# Residue replacements in a nanobody against a YlbF family regulator

The target is a YlbF family regulator from Alicyclobacillus.

Target sequence: MNPHDKAHELIRAIRESDAFSRAKKAKQSIEQDESTKRMVQDFKRRQFQLQAKQMMGQSVTDEEMSQMQKLSDVIGLNMDARTYLQADMELQVLVMDVQKLLSDLLNEVSLLSLEEIYKEMGQSQ

Starting nanobody, numbered sequentially rather than by an antibody scheme: QVQLVESGGALVQPGGSLRLSCAASGFTFSRYFMRWYRQAPGKEREWVAYIFNLFGLTSYEDSVKGRFTISRDDARNTVYLQMNSLKPEDTAVYYCAKHSSNGFSEGDYSWGQGTQVTVSS

This is the structural model for those sequences.
Amino acid sequence: MNPHDKAHELIRAIRESDAFSRAKKAKQSIEQDESTKRMVQDFKRRQFQLQAKQMMGQSVTDEEMSQMQKLSDVIGLNMDARTYLQADMELQVLVMDVQKLLSDLLNEVSLLSLEEIYKEMGQSQ
Amino acid sequence: QVQLVESGGALVQPGGSLRLSCAASGFTFSRYFMRWYRQAPGKEREWVAYIFNLFGLTSYEDSVKGRFTISRDDARNTVYLQMNSLKPEDTAVYYCAKHSSNGFSEGDYSWGQGTQVTVSS
């Protein structure tokens, strides 16, 4: 069994998924409206900031989560933005599940996990 | 500490319906998205559905789409899985899981003990 061949099969399956198709179509529609585009970009920037914080071993505060909820409520009133974020979240969950499978596999042979490294970096900063 | 307790699993005939519940405690439930997983004997654990804490967004694995509905009640700290048109291949132990809103695993995955669903005539 060739892992590279299986990796290409995985990428093809993701590219053919309904979530990928919906995300691509919604992205094209959002790009036509600068206001909607900025709104979605702002949400994604905040999401990335919270992801980076958690990678450093830090907790997301209740205030940070409340701010994300308020932003998502406003975005949810826009159909194109809602469609894009739904599809994007579905893709992120799929990718995160694949990443966890790979991380668990590599941890079987690792002397220091990536998670432990990130927590140590967050504590030092 | 995080506790997740699944219930509602039963033996049911093909075509039947079940509603699973997952009572959660030990964390701020409304801040996390929740997921259902299942594991059949001799198989790997597979995801079934998730419900995000934003917009009420939900997603389903293809084999259950249209038959299963995930929901949450933040006032009761409970997530549900309504399962309709059950098939023998839905036979599994069903687990709920807490996940961070960002999806990164830092050891934040917490699992219940699971509830057995068996679909057979």

However believable they seem, all structures and binding effects here are computed, not measured.

## Trial 1: G103A and F104L

The starting nanobody has no reliably modelled position on the target, so its contacts are unknown. What happens when its CDR3 loop trades G103 for alanine and F104 for leucine?

Prediction: The variant is a poorer predicted binder, and the start remains the running best. Its placement is also uncertain. Lost backbone freedom or the missing aromatic ring could be responsible, but the two cannot be separated.

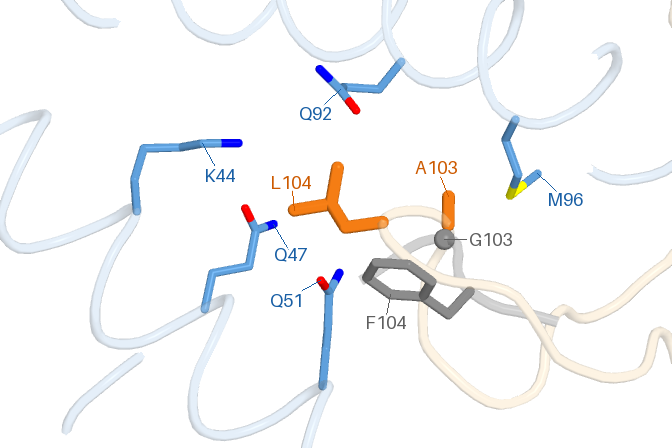
G103A and F104L near target K44, Q47, Q51, Q92 and M96, with the old binder overlaid on the new pose, old side chains gray, new ones orange and target residues blue. Throughout, dashed lines are the polar contacts of just the one model drawn; the text follows the consensus of the predictions, so the two can differ.

## Trial 2: L54V and S101G

Neither L54 in the binder's CDR2 nor S101 in its CDR3 has known partners. How does shortening both side chains affect the design?

Prediction: It becomes a poorer predicted binder than the start, so both replacements are dropped. No dependable contacts explain this, though valine has less reach than leucine and glycine may loosen the loop.

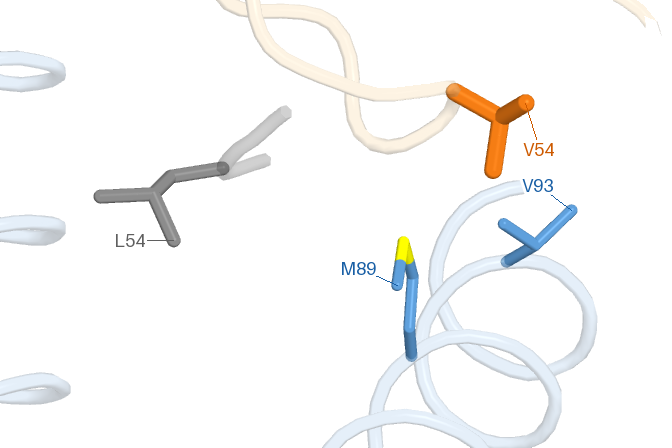
L54V near target M89 and V93, with the old binder overlaid on the new pose.

## Trial 3: E106D

Binder E106, in CDR3, has no established contacts. What comes of keeping its negative charge on a side chain one carbon shorter?

Prediction: Predicted binding is about the same, and the start stays the running best. D106 grazes target K100 and E115. Such marginal contact suggests that the length of this acid matters little.

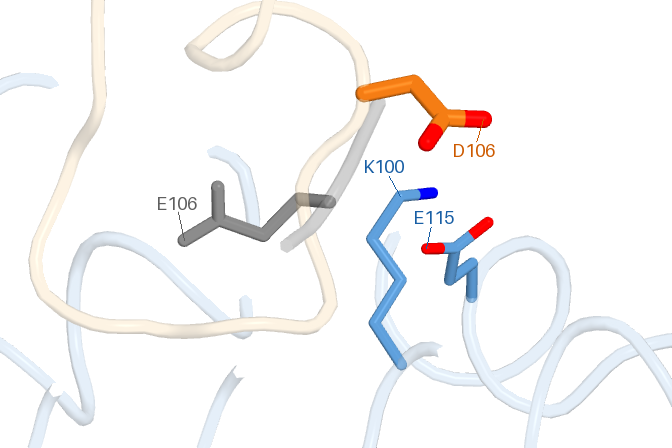
E106D near target K100 and E115, with the old binder overlaid on the new pose.

## Trial 4: L54E and N102D

Acids replace the binder's hydrophobic L54 in CDR2 and neutral N102 in CDR3, whose partners are unresolved. How does this compare with the start?

Prediction: The pair gives a poorer predicted binder and is not kept. The pose stays undetermined. Either new charge might be costly to strip of water, but no contacts support an explanation.

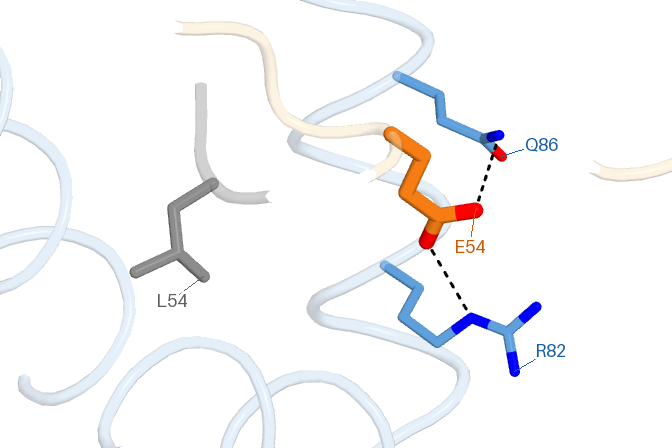
L54E near target R82 and Q86, with the old binder overlaid on the new pose.

## Trial 5: G107R

Binder G107, in CDR3, has no side chain and no known contacts. What does a long, positively charged arginine do here?

Prediction: This is a poorer predicted binder than the start, so glycine stays. The modelled complex is too uncertain to show whether bulk, charge or reduced flexibility is the cause.

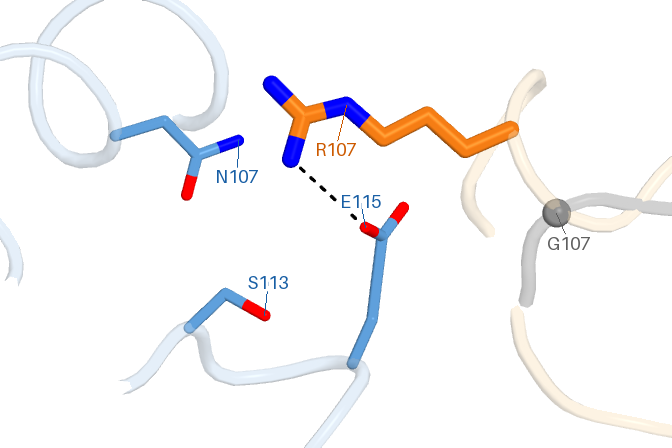
G107R with target N107, S113 and E115.

## Trial 6: F55Y and F104R

Two binder phenylalanines with undetermined contacts change together: F55 in CDR2 gains a hydroxyl, and F104 in CDR3 becomes arginine. What follows?

Prediction: The start remains the running best, because the variant is a poorer predicted binder. It has no trustworthy placement. Both replacements make a hydrophobic side chain more polar, which may be unfavorable, but neither can be blamed alone.

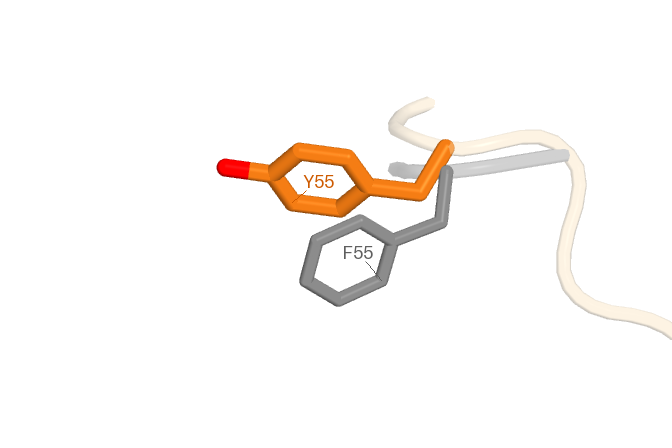
F55Y, with the old binder overlaid on the new pose and no target residue near enough to draw.

## Trial 7: R31K

Binder R31, in CDR1, has no assignable partners. What is the effect of swapping it for lysine, another positive residue?

Prediction: The result is a far better predicted binder and becomes the running best. The nanobody now has a well-defined pose, in which K31 forms a salt bridge with target D62 and a hydrogen bond to the backbone of target V60, in a loop. Since arginine carries the same charge, the likely difference is shape: lysine's compact ammonium group may fit where a broad guanidinium group does not.

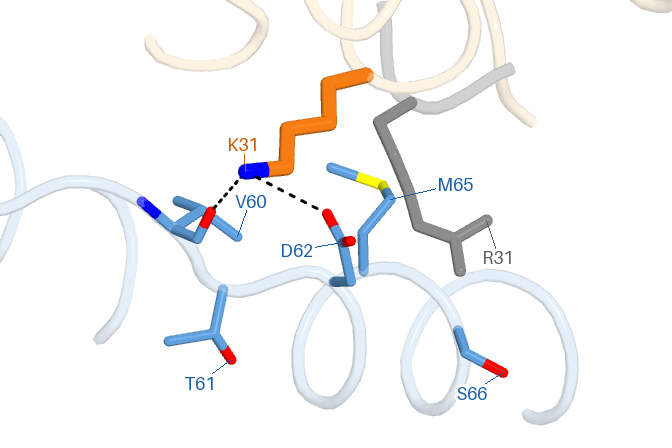
R31K with target V60, T61, D62, M65 and S66.

## Trial 8: S100H

In the running best, S100 of CDR3 only brushes target Q54. How does the design fare with a histidine ring there?

Prediction: Histidine makes it a far poorer predicted binder, and serine is retained. The complex loses its defined pose, leaving no new contacts to read. The position may have too little room for a ring.

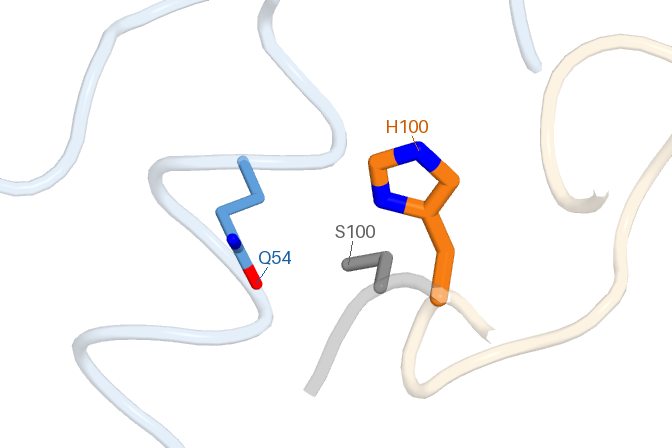
S100H with target Q54.

## Trial 9: T28V

Binder T28, in CDR1, makes glancing contact with target D62. Valine has nearly the same shape, with a methyl in place of the hydroxyl. What does the exchange do?

Prediction: It yields a far poorer predicted binder and is discarded. The nanobody can no longer be placed reliably. The faint original contact does not explain so large a loss; perhaps the hydroxyl helps organize CDR1 or suits the nearby acid.

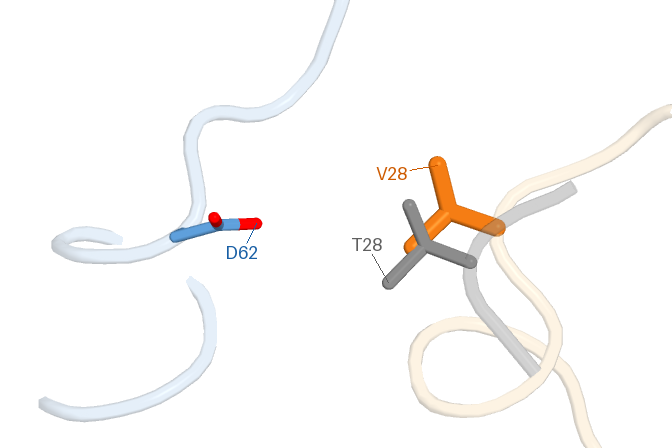
T28V with target D62.

## Trial 10: N102D

Binder N102, in CDR3, rests against target Q51 and Q54 and hydrogen bonds to the latter. What happens when aspartate is introduced on its own?

Prediction: The variant is a poorer predicted binder, so asparagine stays. D102 loses those contacts and merely skims target L50. Aspartate's side chain cannot donate a hydrogen bond, which may be the cause. CDR2 contacts shift too: among other changes, binder L54 trades target M89 for M68, and the backbone of binder F55 loses its hydrogen bonds to target R82 and Q86.

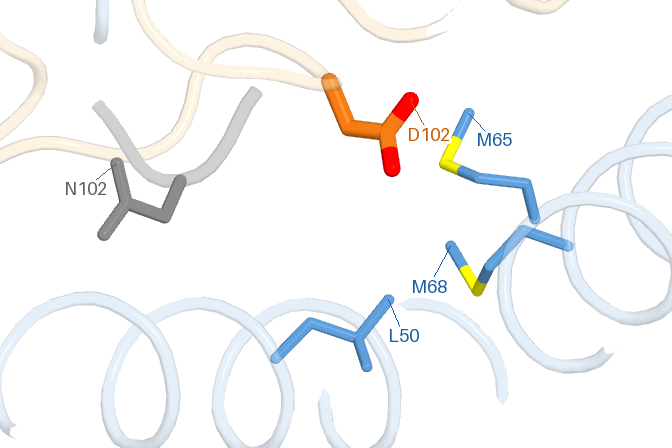
N102D near target L50, M65 and M68, with the old binder overlaid on the new pose.

## Trial 11: L57F

Binder L57, in CDR2, lies against Q86 and E90 on a target helix. How does a larger, aromatic side chain compare?

Prediction: Phenylalanine gives a better predicted binder and joins K31 in the running best. F57 contacts target R82, L85, Q86 and M89, and its broad ring probably covers the nonpolar parts of this helix more fully. Nearby, the backbone hydrogen bond to target Q86 passes from binder F55 to T58, and binder S59 meets target E90. Binder L54 gives up its contact with target M89.

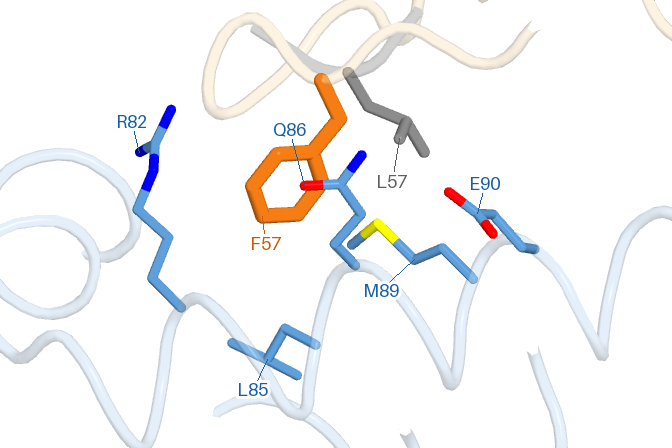
L57F with target R82, L85, Q86, M89 and E90.

## Trial 12: S101L and G107E

In CDR3, binder S101 just reaches target Q54, while binder G107 has no lasting target contact. What results from placing leucine at 101 and glutamate at 107?

Prediction: Together they make a better predicted binder, and both are carried forward. L101 nestles against target Q92 and V93, whereas E107 finds no steady partner. Binder F104 also gains contact with target M55, and binder Y109 with target K100. Leucine's added hydrophobic surface is a plausible reason, but neither replacement is tested alone, so the credit belongs to the pair.

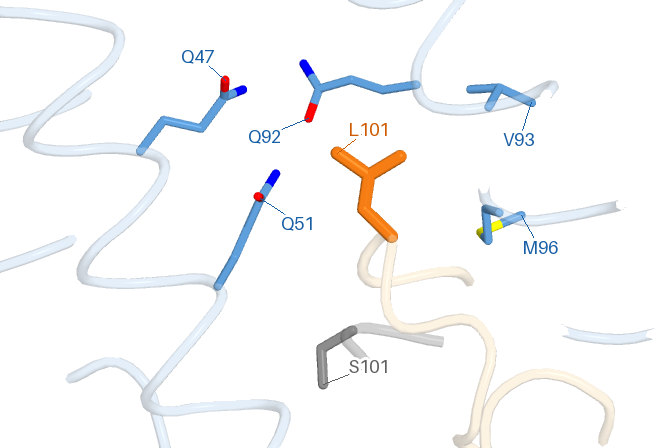
S101L near target Q47, Q51, Q92, V93 and M96, with the old binder overlaid on the new pose.

## Trial 13: F57I

The ring of binder F57 spans target R82, L85, Q86 and M89. What does isoleucine, also hydrophobic, do at this CDR2 position?

Prediction: The design is a poorer predicted binder with isoleucine, and F57 stays. Of those target partners, I57 keeps only Q86. Both leucine and isoleucine fall behind phenylalanine, suggesting that this site rewards the ring's size and flatness beyond simple hydrophobicity.

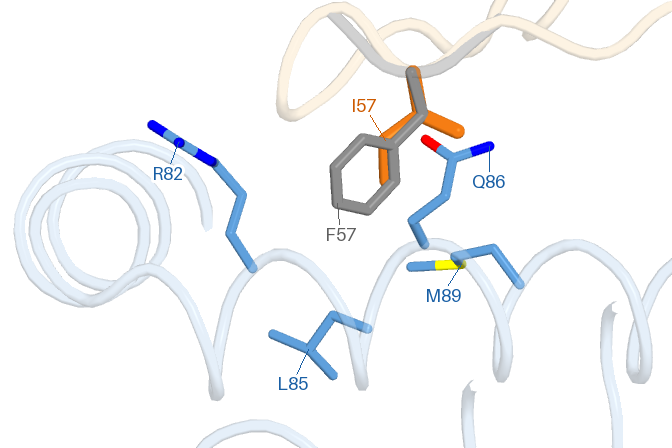
F57I with target R82, L85, Q86 and M89.

## Trial 14: F55D

Binder F55, in CDR2, sits among target F43, S72, I75, G76 and L85, and its backbone hydrogen bonds to target R82. What if it becomes aspartate?

Prediction: A poorer predicted binder results, leaving the running best unchanged. D55 has only light contact with target Q69 and S72. Binder F57 loses target M89, although the backbone of binder L54 gains a hydrogen bond to target Q69. A short, charged side chain probably leaves this largely nonpolar pocket unfilled.

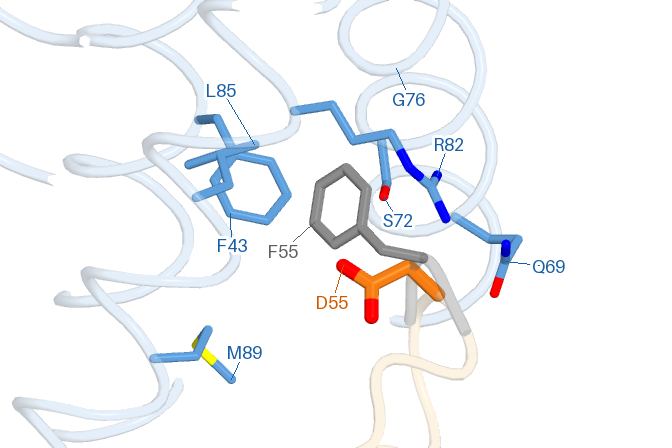
F55D with target F43, Q69, S72, G76, R82, L85 and M89.

## Trial 15: S100A

Binder S100, in CDR3, still lies at the edge of contact with target Q54. What follows from removing its hydroxyl?

Prediction: The variant is a comparable predicted binder, and the running best keeps serine. A100 brushes target Q54 and M96. Taken with the histidine trial, this suggests that small size matters more here than the hydroxyl.

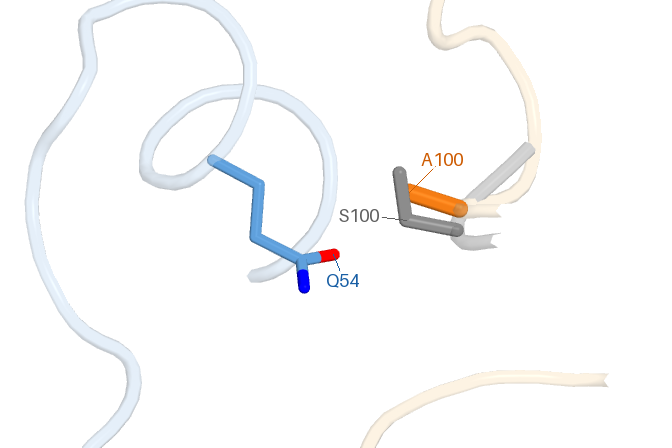
S100A with target Q54.

## Trial 16: K31R and F104D

Binder K31, in CDR1, bonds with target D62 and the V60 backbone and leans on target M65. Binder F104, in CDR3, lies against target M55, S103, L114 and Y118. How does the design fare with arginine at 31 and aspartate at 104?

Prediction: It is a far poorer predicted binder, and neither replacement is kept. No reliable pose remains. Arginine reverses the change of trial 7, and aspartate puts a charge where a ring met mostly hydrophobic partners. Both could contribute, in unknown shares.

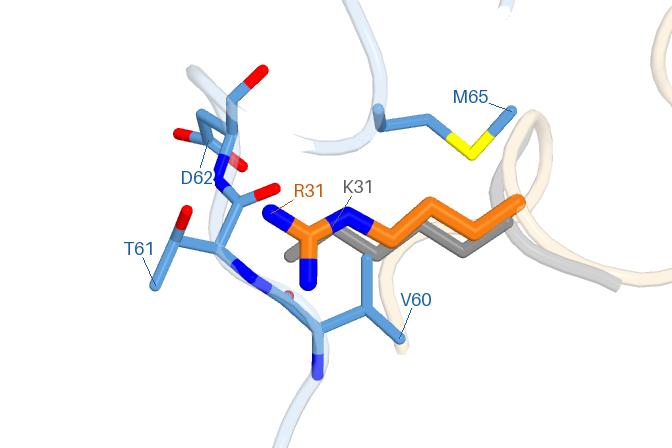
K31R near target V60, T61, D62 and M65, with the variant overlaid on the earlier design's pose.

## What this target wants from a binder

The best design of the series carries R31K, L57F, S101L and G107E, and is a far better predicted binder than the start.

Its sequence: QVQLVESGGALVQPGGSLRLSCAASGFTFSKYFMRWYRQAPGKEREWVAYIFNLFGFTSYEDSVKGRFTISRDDARNTVYLQMNSLKPEDTAVYYCAKHSLNGFSEEDYSWGQGTQVTVSS

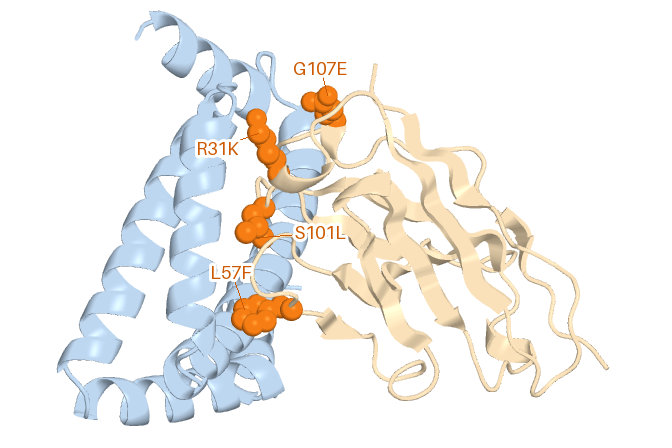
The final complex, with the target pale blue, the binder pale orange and side chains that differ from the start as orange spheres.

The predictions favor lysine at binder position 31, beside target D62 and the V60 backbone. In CDR2 they favor hydrophobic side chains against the target's helices: L54 by target F43, M65 and M68, F55 in the pocket lined by target F43, I75 and L85, and F57 over target L85 and M89.

In CDR3 they favor a small residue at 100 and asparagine over aspartate at 102. Leucine at 101 and phenylalanine at 104 also appear to suit their largely nonpolar surroundings, though that evidence comes from paired replacements.

Unvaried positions complete the modelled interface. Binder F33, Y50, F52 and H99 cover target M89, V93 and M96, and binder R35 forms a salt bridge with target D97.

The predictions argue against arginine at binder position 31, valine at 28, histidine at 100, aspartate at 55 or 102, and leucine or isoleucine at 57. Even a conservative replacement, or one at a position with little target contact, can change predicted binding greatly.